The starting design is a 77-residue helical minibinder, set against a gamma-glutamylcyclotransferase family protein from Eubacteriales.

Target sequence: MKLYIAYGSNLNVEQMKHRCPTAKLVGTGTLENCILDFRCMSSLAFATIHSKVGHYVPVAYWEIDRTAEYTLDVYEGYPRLYDKQLLPITKDGKTQKAIIYVMNELATPGLPSRSYVQTIYKGYLDLGLNVKDLEKICENCGFSLRDML

Starting binder: RRSRLSEEDRRDRIDAIERIIRDYKRQVRRRSDSEDSRRNRRRLRRLEAALKRFKRNGESALDEFLEVFREAFGVPA

Folding the sequences together gives this model.
């Protein structure tokens, strides 16, 4: 069993249960010194994270088995589109490594689809994450969350 | 290509892909929009052909499968 960090559409509990039925939500938190934006991979933009001191990104932690990891690898286009990294996280004085997918190359900023943003927004609601954080992410990327909902 | 799969890992990846394709087939059947339906059937045929090659050839055909999958589903993060 491994930990997986979701920061985008896999915050959506319905989507994650559909994709990875064996996955278990084990908590939420933030990634410190990171920022989320949307970058073009083709005609549409998708979420990724970058280092940025003093910023944070809301996340969910999923416990996943090997089958779920292979499923995520397919959806994320690993290793071509997203790279798979191990990030040390500390919870209650205990350090463990968690899987995170980060876009392989720096593409130009772009506008995500309406349905993609709605999926992420539903994830924030499902998990009780602060919607104002998502509003800020969208504003920093040049669009209004409200306009996408 | 950055990793080599054990035989067990390869089977598990194929099982994951087959589940995704079965679910996609179900979604394609439920949609009645004729234009989306025709495009989705082409995508499905390409996915199944790419999966056959992956099953036959192993890791060397993974990049091809992922490219076909990306075209069909996009990459959700």
């Amino acid at each position: 069993m491994k930990l997986y960090i979701a920061y985008g559409s896999n915050l959506n509990v319905e989507q994650m249960k559909h994709r990875c039925p064996t996955a278990k939500l084990v908590g939420t938190g933030t990634l410190e010194n990171c920022i989320l934006d949307f970058r073009c991979m083709s005609s549409l933009a998708f979420a990724t994270i970058h280092s940025k001191v003093g910023h944070y990104v809301p996340v969910a932690y999923w416990e996943i088995d090997r089958t779920a990891e292979y499923t995520l690898d397919v959806y994320e286009g690993y290793p071509r589109l997203y790279d798979k990294q191990l990030l040390p996280i500390t919870k209650d004085g205990k350090t463990q490594k968690a899987i995170i997918y980060v876009m392989n190359e720096l593409a130009t900023p772009g506008l995500p689809s309406r349905s993609y943003v709605q999926t992420i927004y539903k994830g924030y609601l499902d998990l009780g994450l602060n919607v104002k954080d998502l509003e800020k992410i969208c504003e920093n990327c040049g669009f209004s969350l409200r306009d996408m909902l | 290509r950055r990793s080599r799969l054990s035989e067990e890992d390869r089977r598990d990846r194929i099982d994951a892909i087959e589940r995704i394709i079965r679910d996609y087939k179900r979604q394609v059947r439920r949609r009645s929009d004729s234009e989306d339906s025709r495009r989705n059937r082409r995508r499905l045929r390409r996915l199944e052909a790419a999966l056959k090659r992956f099953k036959r050839n192993g890791e060397s055909a993974l990049d091809e499968f992922l490219e076909v999958f990306r075209e069909a589903f996009g990459v959700p993060a």

Nothing here is measured: every structure and outcome is a computer prediction.

The binder's first helix lays Ala16, Ile17 and Ile20 along the target helix bearing Tyr70, Thr71, Val74 and Tyr75, while its Asp9 and Asp12 form salt bridges with target Arg66. From the third helix, Phe69 meets target Val74 and Tyr75, and Asp63, Leu66 and Arg70 reach the target loop from Gly77 to Leu81. The binder's tail ends at Ala77, which hydrogen-bonds to target Ser9 and Tyr116.

Each candidate carries mutations in the binder and is compared with the parent, the best design so far.

## Candidate 1: F69L and G74D

What happens with F69L in the third helix and G74D in the tail?

Result: The candidate ranks worse. Binder Phe69 rests on target Val74 and Tyr75 in the parent, while Gly74 has no lasting contact. The mutant cannot be placed reliably, so neither mutation can be singled out.

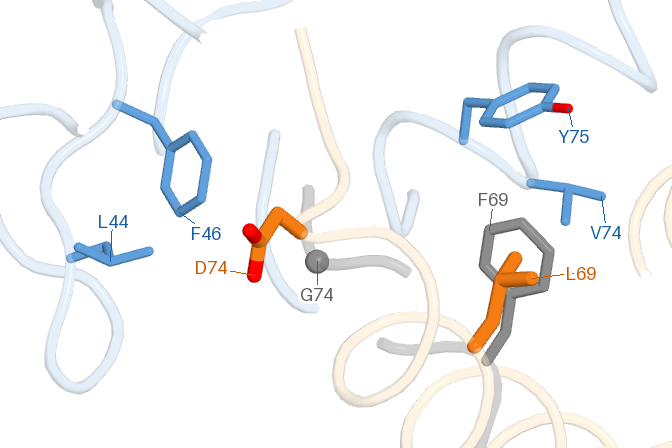
F69L and G74D are overlaid on the parent's pose near target Phe46, Val74 and Tyr75, with old side chains gray, new ones orange and target residues blue. Throughout, dashed lines are the polar contacts of just the one model drawn; the text goes by what most predictions agree on, which may be fewer bonds.

## Candidate 2: F69H

Can histidine stand in for phenylalanine, with F69H alone?

Result: The mutation is predicted to weaken binding. The model again settles on no dependable pose. Histidine is smaller and more polar, so it plausibly makes a poorer partner for the nonpolar surface of target Val74 and Tyr75.

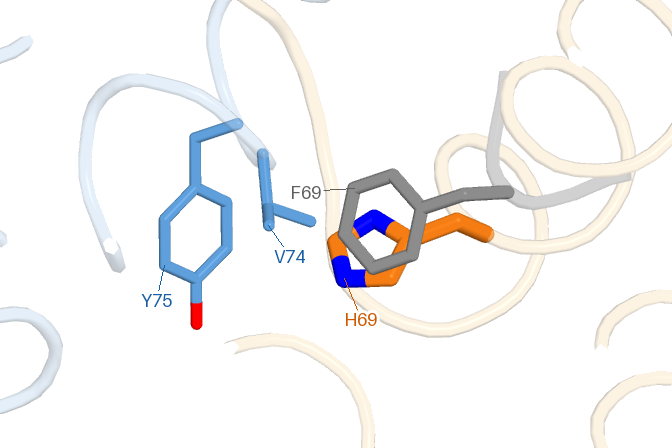
F69H is shown beside target Val74 and Tyr75.

## Candidate 3: G74M

What does G74M do by giving the tail's glycine a long side chain?

Result: It is predicted to be harmless, and the parent stays. Where glycine has no steady partner, binder Met74 only grazes target Phe46 and Tyr116, apparently too lightly to matter.

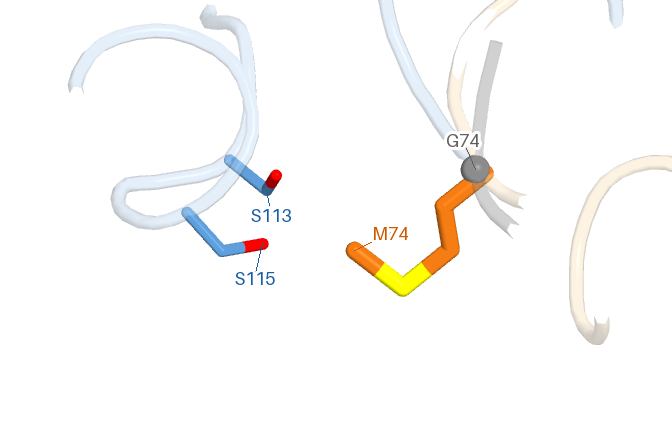
G74M is shown near target Ser113 and Ser115, with the parent overlaid on the new pose.

## Candidate 4: R70K

Does it matter if R70K swaps one positive residue for another in the third helix?

Result: The ranking is about the same, so the parent is retained. Binder Arg70 lies against target Leu81, which lysine only brushes. Elsewhere, binder Glu59 and Leu62 gain contacts with target Arg80, while Asp9 loses its hydrogen bond to target Tyr70. These shifts may offset each other.

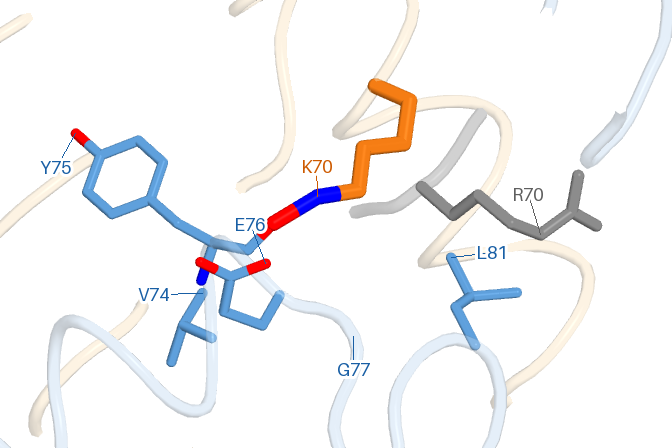
R70K is shown with target Gly77, Leu81 and neighboring residues.

## Candidate 5: R19T and L66M

How does the design respond to R19T in the first helix and L66M in the third?

Result: The modelled interface holds roughly level, and neither mutation is kept. Binder Thr19 lacks the arginine's hydrogen bond to target Thr71, and Met66 merely skims target Val74 and Gly77, where leucine sits against the latter. New contacts from binder Ser3 and Leu5 to target Pro79 may compensate.

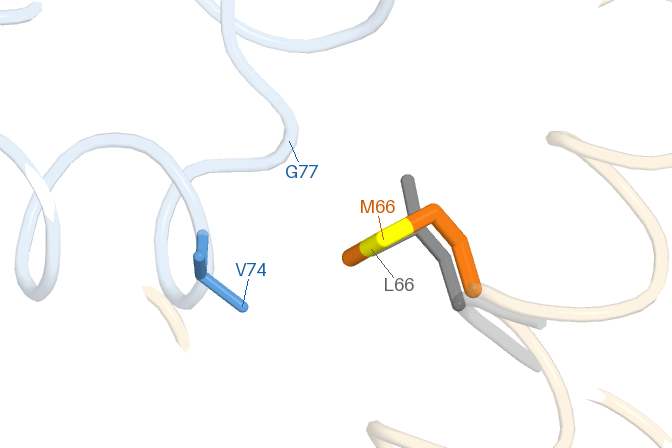
L66M is shown near target Val74 and Gly77, with the parent overlaid on the new pose.

## Candidate 6: F69W and A77N

What comes of enlarging the ring with F69W and making the last residue polar with A77N?

Result: This pair is inferior by the score. In the parent, binder Ala77 nestles against target Tyr7, Ala47 and Tyr82, and Phe69 covers target Val74 and Tyr75. Either larger residue might crowd its site, but the predicted pose is too uncertain to tell.

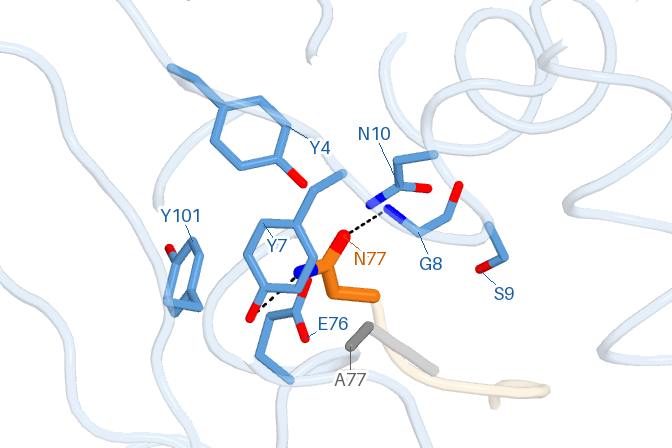
A77N is shown among target Tyr7, Gly8, Ser9 and Glu76.

## Candidate 7: I17L and P76M

How do I17L in the first helix and P76M in the tail fare together?

Result: They are predicted to be harmful. The parent's Ile17 contacts target Val74, and its Pro76 lightly touches target Ser9, Phe46 and nearby residues. The mutant has no trustworthy placement. Losing proline could loosen the tail, though the altered branching at binder position 17 could also be responsible.

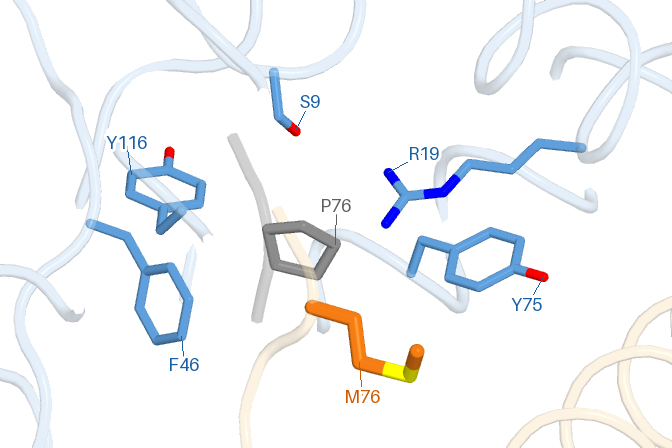
P76M is shown near target Ser9, Phe46, Tyr75 and Tyr116.

## Candidate 8: D12P

What follows when D12P puts a proline early in the first helix?

Result: The modelled interface improves greatly, and this candidate becomes the parent. Binder Pro12 gives up the aspartate's salt bridge with target Arg66 but still leans on target Tyr70. Binder Asp9 loses its hydrogen bond to that tyrosine, while Leu5 gains contact with target Pro79, and Ser3 and Glu59 gain backbone hydrogen bonds with target Arg80.

Proline's nonpolar ring suits an aromatic neighbor, and its rigidity may help steer the preceding loop toward the target. That is an inference, since some similar contacts appear in candidates 4 and 5 without benefit.

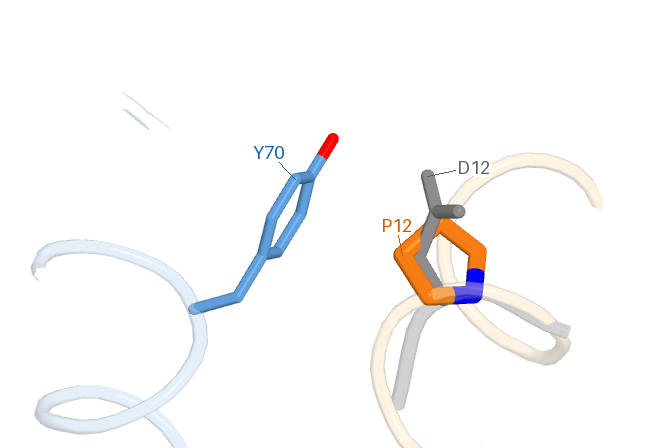
D12P is shown beside target Tyr70, with the parent overlaid on the new pose.

## Candidate 9: L5E and P76R

What if L5E and P76R place a charge near each end of the binder?

Result: Binding is predicted to weaken sharply. Binder Glu5 loses the leucine's hold on target Pro79. In the new parent, Pro76 fits against target Phe46, Glu76 and Tyr82 and hydrogen-bonds through its backbone to Ser9, whereas arginine only grazes target Gln15 and Arg19. Both mutations remove nonpolar packing, so either could account for the drop.

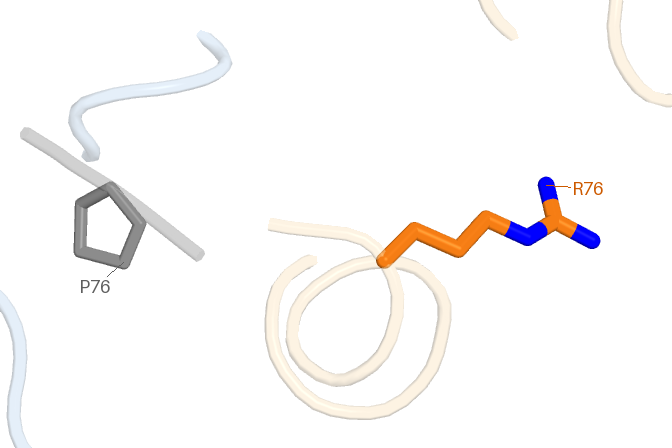
P76R is shown with the parent overlaid on the new pose and no target residue near enough to draw.

## Candidate 10: A16I

How does a branched side chain, A16I, do in the first helix?

Result: It ranks worse than the parent. Binder Ile16 keeps the alanine's contact with target Tyr70 and adds Val74, but binder Pro12 comes away from Tyr70. The extra bulk may prop the helices apart, so a new contact need not be a gain.

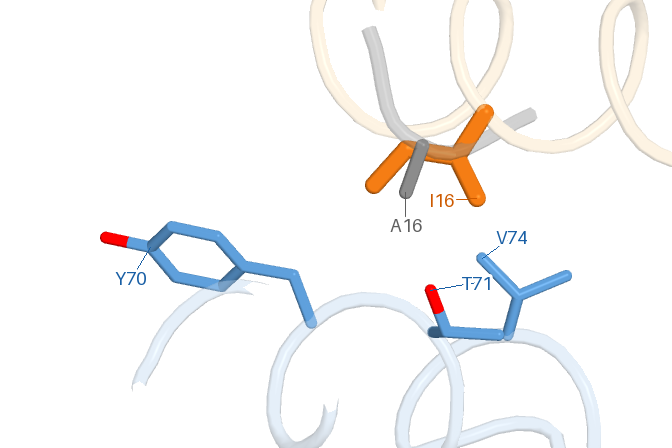
A16I is shown against target Tyr70, Thr71 and Val74.

## Candidate 11: L62S and F69E

What is the effect of two polar substitutions in the third helix, L62S and F69E?

Result: The modelled interface deteriorates. Binder Ser62 loses the leucine's packing against target Arg80, and Glu59 also loses its bonds to that arginine. Binder Glu69 still reaches target Val74 and Tyr75, but brings a charge to a largely nonpolar patch. Both mutations may contribute.

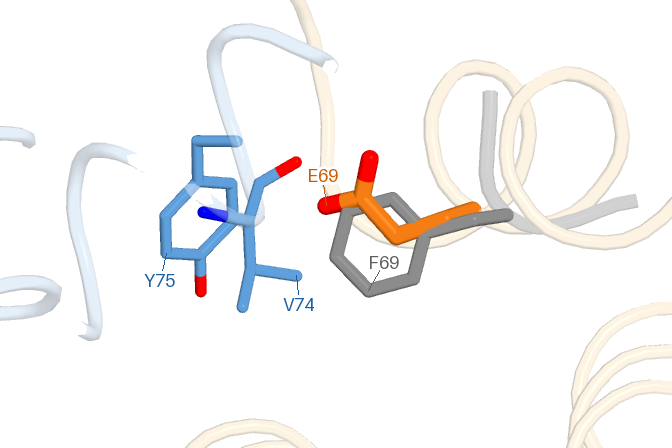
F69E is shown beside target Val74 and Tyr75.

## Candidate 12: L5Y

What does an aromatic ring do in the opening loop, with L5Y?

Result: The mutation is predicted to be harmful. Leucine sits against target Pro79, while tyrosine hardly reaches it. Binder Ser3 also loses its backbone hydrogen bond with target Arg80, and Arg13 leaves target Asp73 and Val74. Leucine's shape seems to seat this loop better.

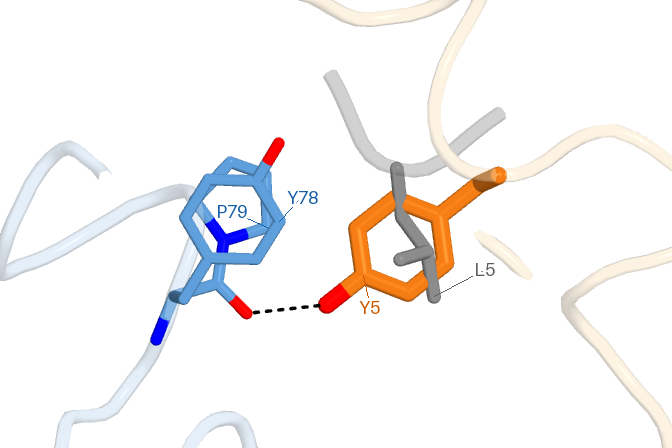
L5Y is shown near target Tyr78 and Pro79.

## Candidate 13: S3K and E59N

What happens when S3K adds a positive charge to the opening loop and E59N removes a negative one from the third helix?

Result: The pair is predicted to strengthen binding, and both mutations pass into the new parent. Binder Lys3 gives up serine's hydrogen bond to the backbone of target Pro79, but still packs there, keeps the backbone bond with Arg80, and adds a salt bridge with Asp83. Binder Asn59 loses the salt bridge with target Arg80 while keeping the backbone bond. The new charge pair is an appealing explanation, but neither mutation is tested alone.

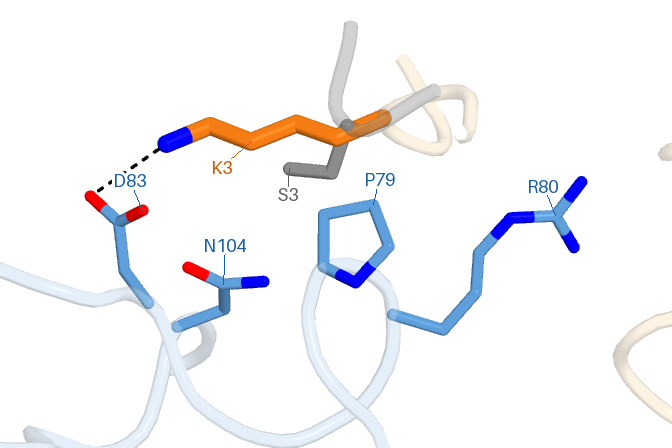
S3K is shown with target Pro79, Arg80 and Asp83.

## Candidate 14: L62R

How does arginine do in place of a third-helix leucine, with L62R?

Result: It ranks far worse. Binder Leu62 lies along target Arg80, and arginine brings a second positive charge close to it. Binder Arg2 and Lys3 lose their contacts with Arg80 too. Repulsion probably adds to the cost of losing leucine's packing.

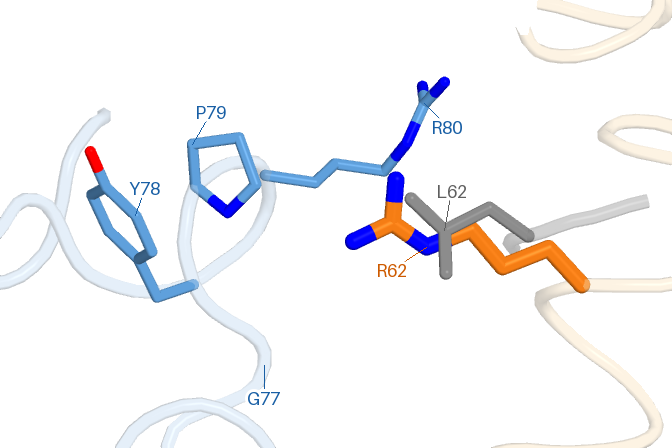
L62R is shown near the target loop from Gly77 to Arg80.

## Candidate 15: A16F

What does A16F, an aromatic residue in the first helix, bring?

Result: The modelled interface deteriorates severely. Binder Phe16 loses the alanine's contact with target Tyr70 and only skims Thr71 and Val74. With isoleucine also unfavorable here, the likely lesson is that these helices approach too closely for a large side chain.

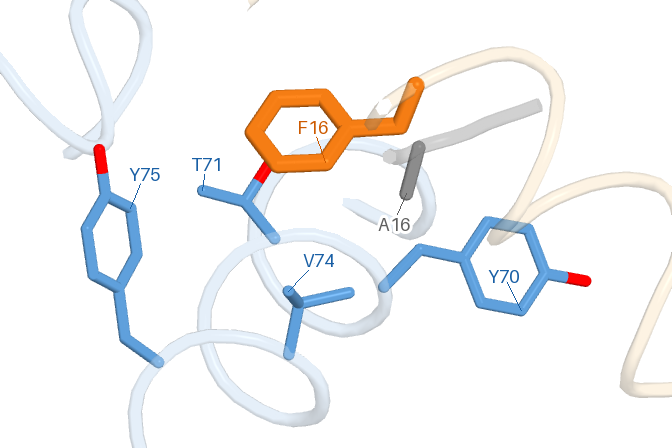
A16F is shown near target Tyr70, Thr71, Val74 and Tyr75.

## Candidate 16: I20F

And how does phenylalanine do one turn farther along, with I20F?

Result: This candidate is far inferior by the score. Binder Ile20 fits against target Thr71, Val74 and Tyr75 together, whereas phenylalanine retains only a faint touch on Tyr75. Binder Arg13 also shifts its contacts. A flat ring appears unable to fill the space that suits branched isoleucine.

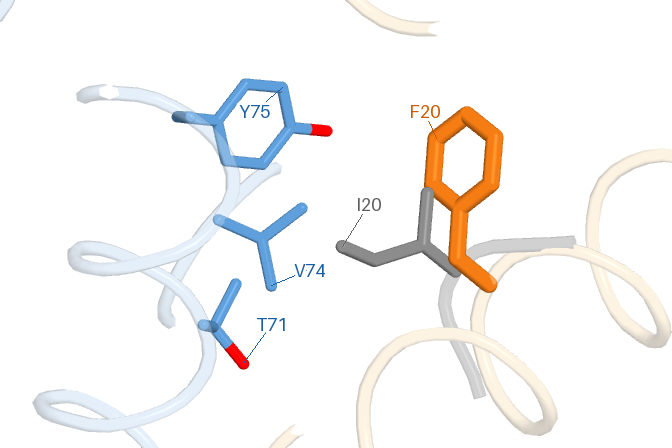
I20F is shown beside target Thr71, Val74 and Tyr75.

## Candidate 17: R70L and V75N

What comes of making a third-helix position nonpolar with R70L and a tail position polar with V75N?

Result: The candidate is superior by the score, and both mutations are kept. Binder Leu70 retains the contact with target Leu81 and adds Phe46, both good partners for a nonpolar side chain. Binder Asn75 preserves valine's contacts with target Arg19 and Tyr116, and adds a hydrogen bond to Gln15 and a backbone bond with Ser9. Binder Ala77, meanwhile, loses its backbone pairing with Ser9. Each mutation suits its surroundings, but their shares of the gain are unknown.

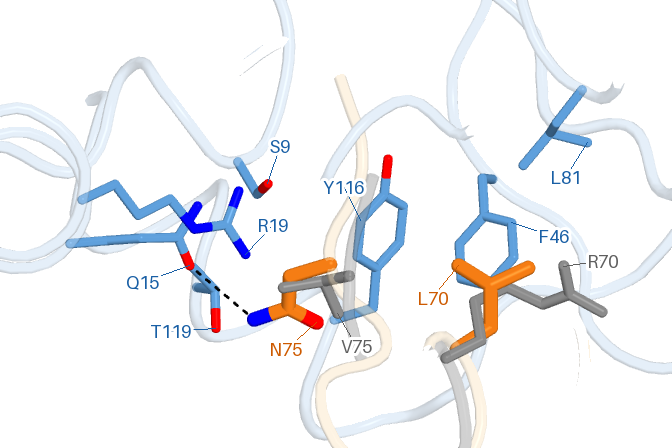
R70L and V75N are shown with target Ser9, Gln15, Arg19, Phe46, Leu81 and Tyr116.

## What this target wants

The best design is candidate 17, carrying S3K, D12P, E59N, R70L and V75N. It ranks far better than the start, and its interface is predicted with confidence.

Final binder: RRKRLSEEDRRPRIDAIERIIRDYKRQVRRRSDSEDSRRNRRRLRRLEAALKRFKRNGNSALDEFLEVFLEAFGNPA

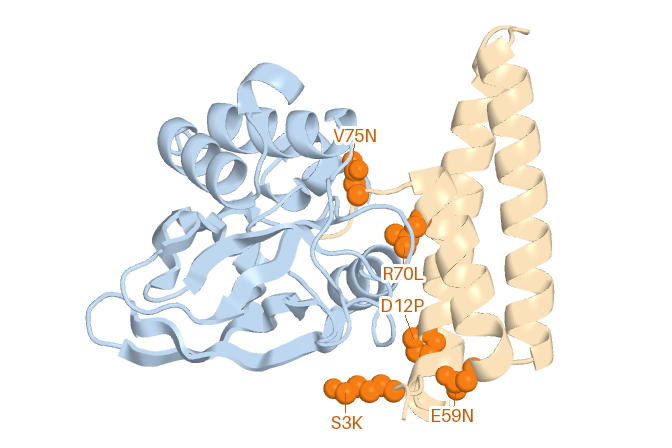
The final complex shows the target in pale blue and the binder in pale orange, with side chains that differ from the start as orange spheres.

Against the target helix from Tyr70 to Tyr75, the predictions favor a close nonpolar fit from binder Pro12, a small Ala16, branched Ile17 and Ile20, and aromatic Phe69. Proline at 12 is the only gain traced to a single mutation. Avoid bulk at 16 and phenylalanine at 20. Every candidate replacing Phe69 ranks worse, although only histidine is tested alone.

Around target Pro79, Arg80 and Asp83, the predictions favor binder Leu5 and Leu62 for packing, with Asp63 and Lys3 supplying opposite charges. The support for Lys3 is shared with Asn59. Avoid tyrosine at 5 and arginine at 62.

Toward the binder's tail, they favor the combination of nonpolar Leu70, against target Phe46 and Leu81, and polar Asn75, beside target Ser9, Gln15 and Arg19. Compact Pro76 and Ala77 complete the interface near target Tyr82 and appear best left in place, though their replacements are only tested alongside other mutations.